# Shaping a minibinder for a VapC toxin

How can a small helical protein grip a surface where oily side chains lie among charged ones? It must bury the former without stranding the latter away from water or a partner. That is the problem posed by this site on a type II toxin-antitoxin VapC family toxin from Mobiluncus porci.

Target sequence: MVNYLLDTNVISELRQSKRARNTSMLQWMSGKETDNFFISSITLEEIYDGILRVESRENKQATRLRKWFKHDVINAFRGKILSIDEYVALRTSEINIVRTYPENDAYIAATALVHAMPLVTRNVKDFEDIGGLSLVNPFAD

Starting binder, 73 residues: MTPEEIFDEVHEKYGRIGDPRVVKAMYLLARAAKRGASEEELRALLERIREKIGPDFERHAPALEELVRRLAQ

A model of the two together, with the target as the first chain:
């Protein structure tokens, strides 16, 4: 049974209503057990950062996004949110000694490696140089 | 209106649901309807989805019920 670490862009895509992109990823997802889907705590940070930026401009939209985040992300992934522990932190350093990556990308890749999960992302090229990392792009090309 | 268009409208109406369990369920219901599933078959599938999602289903029941109702038209 394969567990998958979903990148932040995959979570964002679930919220999108554009049929073409949702169809490809939805077809891939329909063949998988959603109980095997995991996210990094970094994905929570990235989504929440976006909500805070909206809140500074549009308080009503931010309120709606907070409810969505609480229910469709935090609650939906309860027990499936992987923390940055000492193993992930050390692996992040090993990744960055080879090549400097954006900090969040390095943490997410390290999480996938520590937990032996394929990383599911639209941006395969951002990660393809990381040794040992399995990548899945469900958005079709 | 196609099953895919109904999916998109319901998804938008109910806040662009992001729970993968629910989005997968909506996709499977729409696909079943596209393949000619009857209202009875769609409601049976919905009941299996309710059992799988468990207590969290109640939050999403209005969206899933509306989806089935519209797909069965």
């Amino acid at each position: 049974m394969v567990n998958y670490l979903l990148d932040t862009n995959v979570i964002s895509e679930l919220r999108q209503s554009k049929r073409a992109r949702n169809t490809s990823m939805l077809q891939w997802m329909s063949g998988k057990e959603t109980d095997n889907f995991f996210i990094s705590s970094i994905t929570l940070e990235e989504i929440y950062d976006g909500i805070l930026r909206v809140e500074s401009r549009e308080n009503k939209q931010a309120t709606r996004l907070r409810k969505w985040f609480k229910h469709d992300v935090i609650n939906a992934f309860r027990g499936k949110i992987l923390s940055i522990d000492e193993y992930v932190a050390l692996r992040t350093s090993e990744i960055n000694i080879v090549r400097t990556y954006p900090e969040n990308d390095a943490y997410i890749a390290a999480t996938a490696l520590v937990h032996a999960m394929p990383l599911v992302t639209r941006n395969v090229k951002d990660f393809e140089d990381i040794g040992g990392l399995s990548l899945v792009n469900p958005f079709a090309d | 209106m196609t099953p895919e268009e109904i999916f998109d409208e319901v998804h938008e109406k109910y806040g662009r649901i992001g729970d993968p369990r629910v989005v997968k369920a909506m996709y499977l219901l729409a696909r079943a309807a596209k393949r000619g599933a009857s209202e009875e078959e769609l409601r049976a599938l919905l009941e299996r989805i309710r059992e799988k999602i468990g207590p969290d289903f109640e939050r999403h029941a209005p969206a899933l019920e509306e989806l089935v109702r519209r797909l069965a038209q």

All structures and binding effects here are a model's informed guesses, not measurements.

Every change is in the binder, and target residues are always marked as such. Each variant is built on the running best, initially the starting design, and compared with it.

## The loop and helix 2

Q: Does I to R at position 17, with L to F at position 28, disrupt association with the target?

A: Yes, severely, the model predicts. Loop residue I17 only grazes target L14, W68 and D72, and L28 in helix 2 grazes target S30. The variant cannot be placed reliably, and neither change can be singled out.

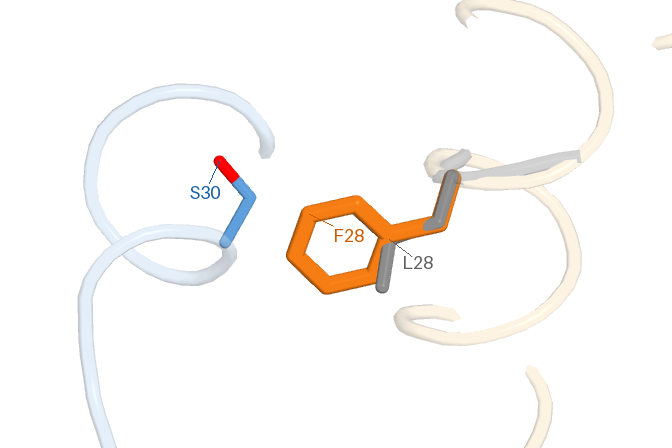
L to F at position 28 near target S30, overlaid on the earlier pose, with the old side chain gray, the new orange and target residues blue. Dashes in these pictures mark polar contacts in a single prediction; only those that persist from model to model count as bonds in the text.

Q: D to E at position 19 would impair recognition. True?

A: True, predicted recognition falls sharply. D19, in the loop, rests against target A76, while E19 yields no trustworthy pose. The charge is the same, which suggests the extra length is the trouble.

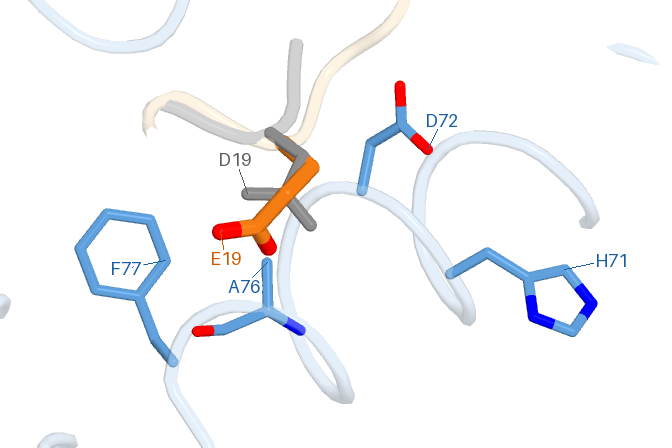
D to E at position 19, overlaid on the earlier pose, near target D72 and A76.

Q: True or false: K to M at position 24 strengthens binding.

A: False; predicted binding gets weaker. K24, in helix 2, lies against target S30 and T34 and hydrogen-bonds to the target K32 backbone. M24 settles against target L26, M29 and S30, but cannot donate that bond, a likely cost.

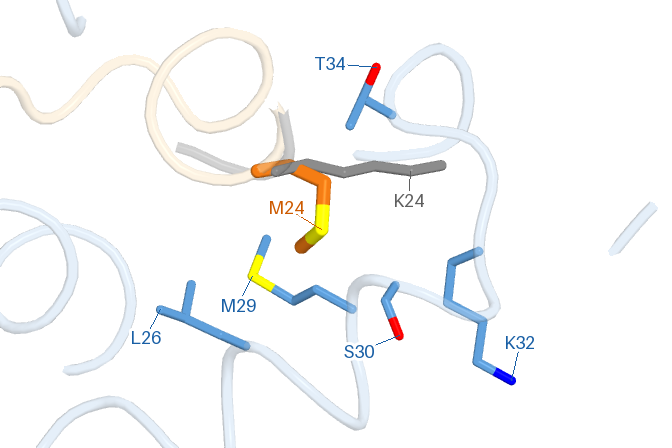
K to M at position 24, with target L26, M29, S30 and K32.

Q: Is K to R at position 24 stronger, weaker or no change?

A: Weaker, as modelled. R24 hydrogen-bonds to the backbone of target S30 and K32, but trades target T34 for M29. Positive charge and hydrogen bonding seem insufficient; lysine's slimmer shape may matter too.

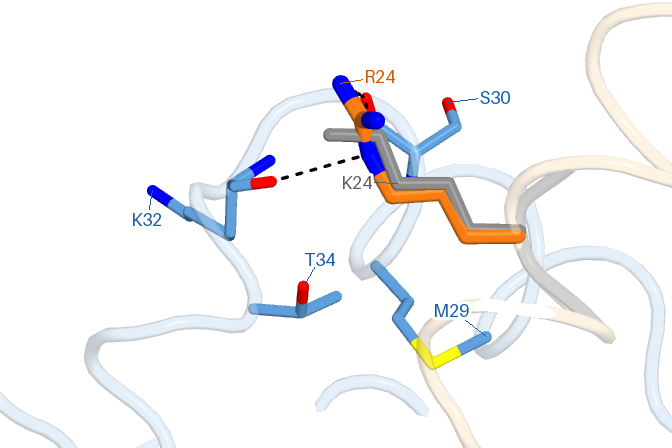
K to R at position 24, with target M29, S30, K32 and T34.

Q: Does E to N at position 5, with I to Y at position 17, disrupt association?

A: Yes, predicted association suffers. Position 5, in helix 1, makes no lasting contact either way, and Y17 still only skims the target. Binder D19 now sits near target D72, a possible repulsion that cannot be assigned to either change.

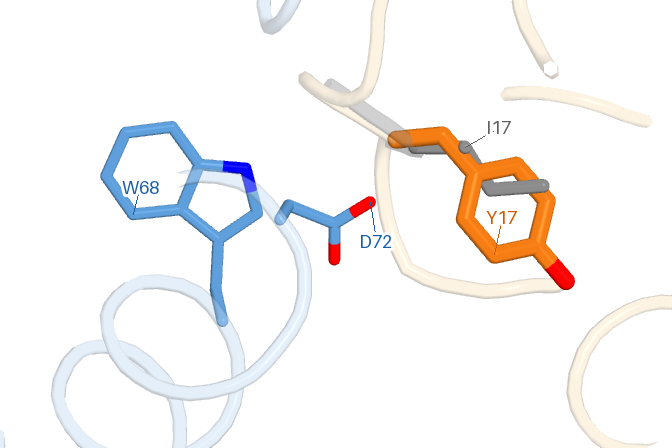
I to Y at position 17, with target W68 and D72.

Q: K to E at position 24, with Y to I at position 27, would impair recognition. True?

A: True, the predicted loss is large, and no dependable pose emerges. Glutamate cannot donate K24's hydrogen bond, and isoleucine lacks the ring that Y27 lays across target L26, Q27 and S30. Either could be responsible.

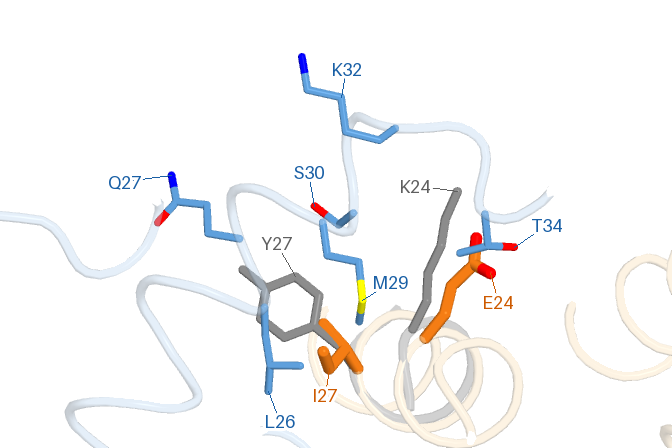
K to E at position 24 and Y to I at position 27, overlaid on the earlier pose, near target L26, S30 and K32.

Q: True or false: P to V at position 20, with Y to N at position 27, strengthens binding.

A: False; computed binding weakens. V20 keeps proline's contacts with target L14, F37 and F77 and adds target M29. N27 swaps tyrosine's broad packing for a hydrogen bond to the target L26 backbone. Losing the ring, or proline's rigidity at the start of helix 2, may hurt.

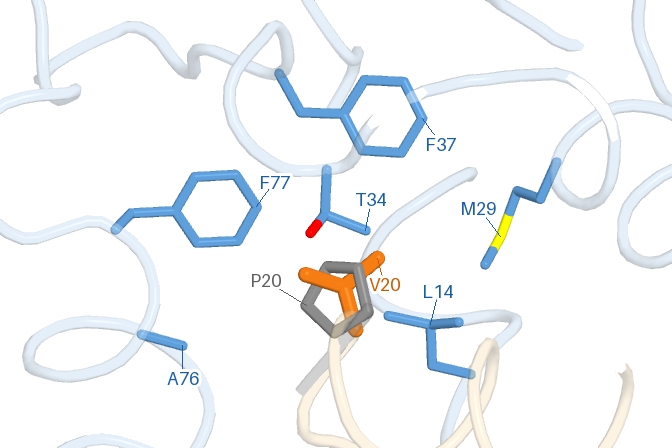
P to V at position 20, with target L14, M29, F37 and F77.

## Around the target's D72

Q: Where does D to N at position 19 belong: stronger, weaker or no change?

A: No real change is predicted. N19 leaves target A76 to touch and hydrogen-bond with target D72, while nearby backbone bonds rearrange. Asparagine matches aspartate's size, so the charge appears dispensable.

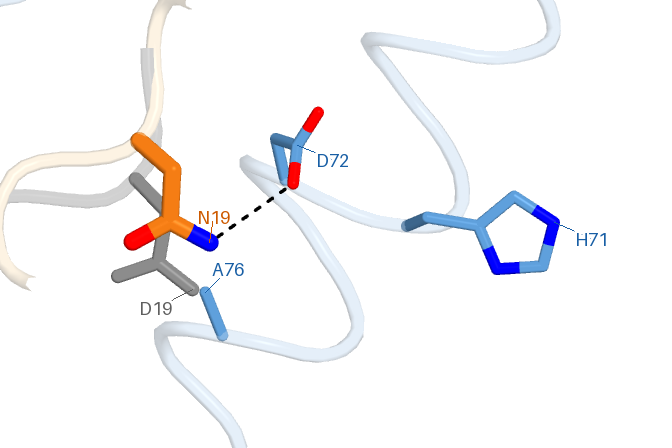
D to N at position 19, with target H71, D72 and A76.

Q: Does D to A at position 19, with R to E at position 59, disrupt association?

A: Yes, in the model it does. A19 touches target D72 instead of A76, and E59, in helix 4, meets target H71 as arginine does. The cost could come from losing the loop's polar group or from bringing another acid near target D72.

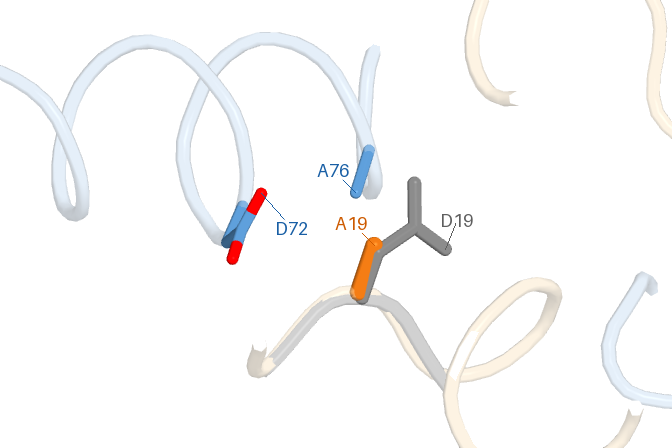
D to A at position 19, with target D72 and A76.

Q: I to R at position 17, with V to M at position 23, would impair recognition. True?

A: True, recognition is expected to decline. R17 gains a salt bridge to target D72, but binder G18 loses its backbone bond there. In helix 2, M23 keeps valine's contact with target L14 but loses target M29. The new ion pair apparently does not compensate.

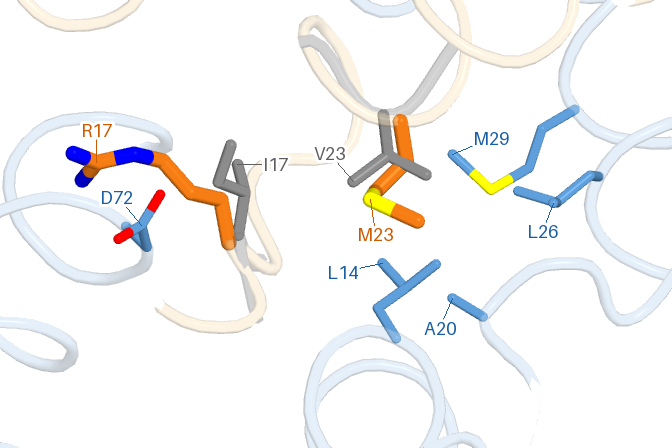
V to M at position 23 and I to R at position 17, with target L14, M29 and D72.

## Helices 1 and 2 and the loop between them

Q: True or false: F to M at position 7, with R to G at position 16, strengthens binding.

A: False; predicted binding is essentially unchanged. M7 loosens phenylalanine's hold on target L26. G16 gives up R16's packing against target R15 and backbone bond to target W68, but also ends the repulsion between the arginines. Losses and gains may cancel.

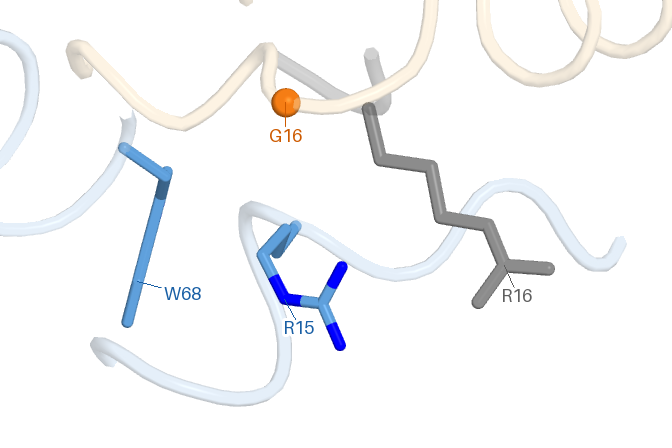
R to G at position 16, with target R15 and W68.

Q: Stronger, weaker or no change: E to D at position 4?

A: About the same, by prediction. Like E4, D4 in helix 1 touches target R19, and it adds a salt bridge. Such pairs often earn little when water competes for both charges.

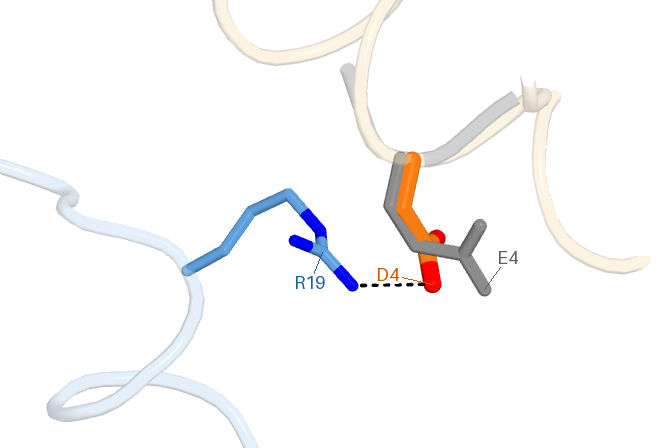
E to D at position 4, with target R19.

Q: Does R to S at position 16 disrupt association?

A: No, modelled association is about unaffected. S16 merely brushes target R15, R64, W68 and D72, while binder H11 picks up target Q16 and S17. As with glycine, the long arginine side chain seems expendable.

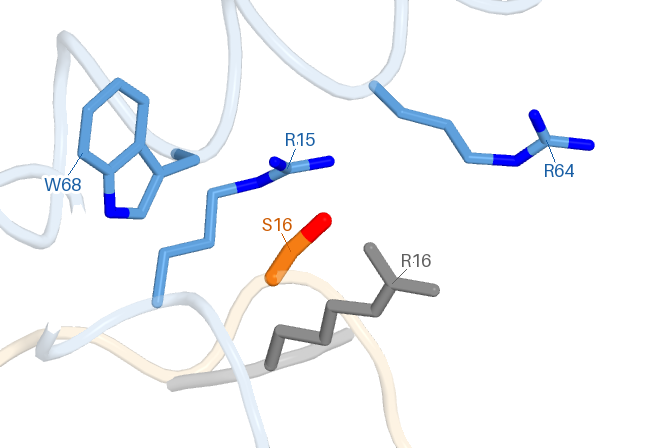
R to S at position 16, with target R15, R64 and W68.

Q: V to T at position 23 would impair recognition. True?

A: True, and the predicted drop is large. T23 keeps target L14 but loses M29, and binder P20 slips off target F37. Threonine has valine's shape, so its hydroxyl is probably ill suited to these oily surroundings.

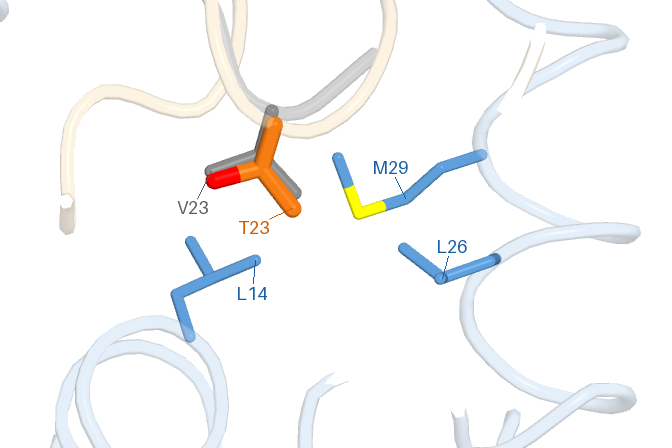
V to T at position 23, with target L14, L26 and M29.

## Helix 4 and the loop

Q: True or false: R to Y at position 59 strengthens binding.

A: True, predicted binding improves, and this variant becomes the running best. Y59 keeps arginine's contact with target H71 and adds target K67. A neutral ring can plausibly lie along the lysine's carbon chain without repelling its charge.

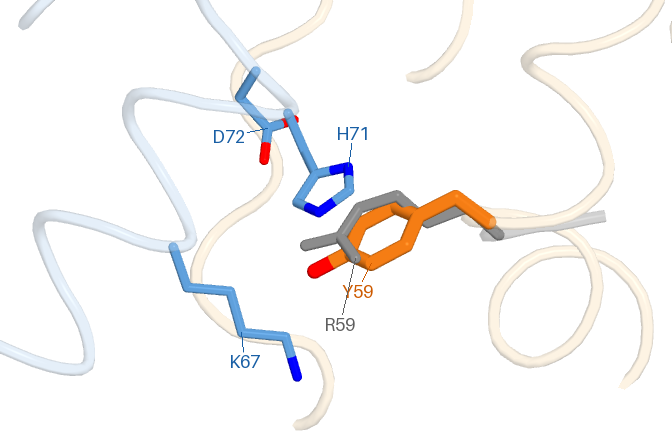
R to Y at position 59, with target K67, H71 and D72.

Q: How does I to L at position 17 sort: stronger, weaker or no change?

A: Weaker, the model says. Both residues only graze target L14, R15, W68 and D72, so the contacts do not explain it. Isoleucine's branching next to the backbone might help shape the loop.

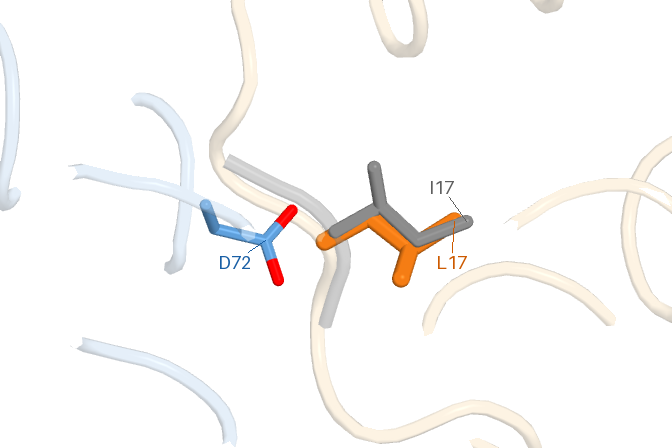
I to L at position 17, with target D72.

## Helix 1 and the loop

Q: Does F to W at position 7, with D to E at position 19, disrupt association?

A: Yes, association is predicted to weaken. W7 leaves target L26 for target R21. E19 keeps aspartate's contacts and also presses on target D72, while binder P20 loses target F37. This variant alone cannot apportion the cost.

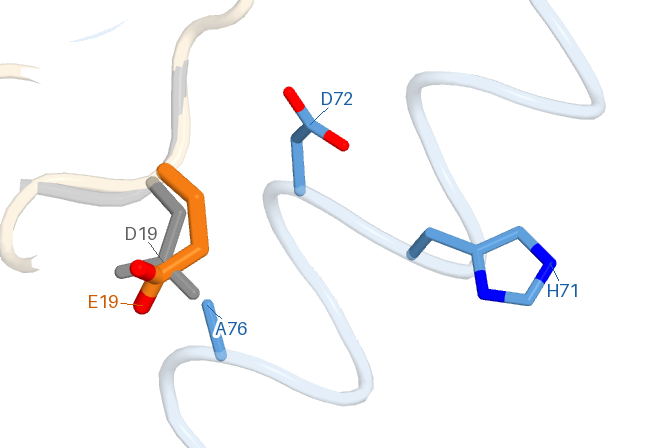
D to E at position 19, with target H71, D72 and A76.

Q: D to E at position 19, alone on the Y59 design, would impair recognition. True?

A: True, computed recognition is poorer. E19 again presses on target D72, and binder R16 loses its backbone bond to target W68. Glutamate's reach probably pushes acid toward acid, and could account for the previous loss without tryptophan.

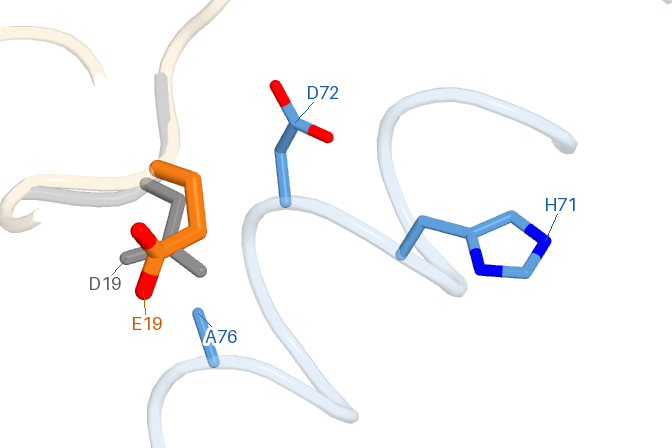
D to E at position 19, shown beside target H71, D72 and A76.

Q: True or false: F to W at position 7, with H to E at position 11, strengthens binding.

A: True, modelled binding improves, making this the running best. W7 retains target L26 and adds target R19. E11 trades histidine's contacts with target L14 and R15 for a salt bridge to target R19, whose backbone binder D8 now hydrogen-bonds. A ring and an acid plausibly suit arginine well, though neither change is isolated.

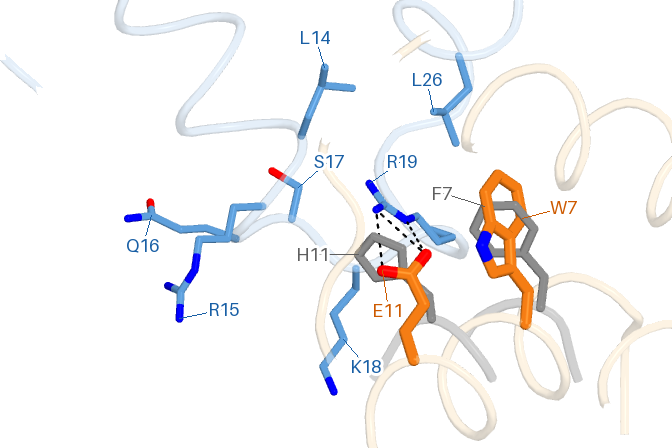
H to E at position 11 and F to W at position 7, with target R15, R19 and L26.

## The whole interface

The best design overall carries W7, E11 and Y59. It is predicted to bind far better than the start, with a confidently modelled interface.

Final sequence: MTPEEIWDEVEEKYGRIGDPRVVKAMYLLARAAKRGASEEELRALLERIREKIGPDFEYHAPALEELVRRLAQ

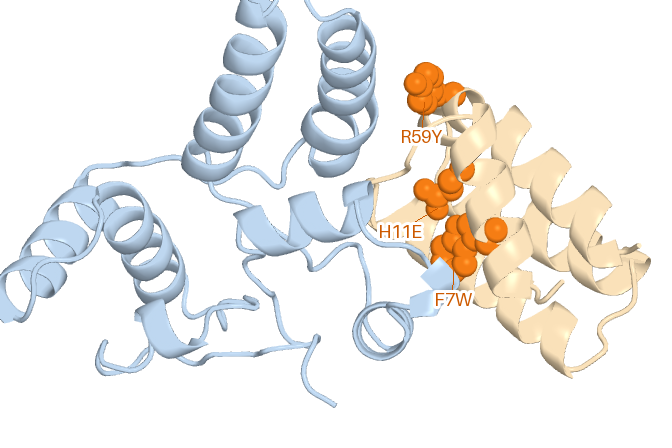
The final complex, with the target pale blue, the binder pale orange and changed side chains as orange spheres.

The predictions favor a nonpolar core, with binder P20 and V23 covering target L14, M29, F37 and F77. Beside it, they favor lysine at binder position 24 for the target K32 backbone, and tyrosine at 27 over target L26, although 20 and 27 are only changed alongside other positions.

In the binder's loop, they favor isoleucine at 17 and a short polar residue, D or N, at 19; positions 16 and, in helix 1, 4 are more forgiving. At the edges, they favor Y59 against target K67 and H71, and W7 together with E11 around target R19.

They weigh against a hydroxyl at binder position 23, glutamate at 19, replacing K24, and counting on an added salt bridge alone to improve binding.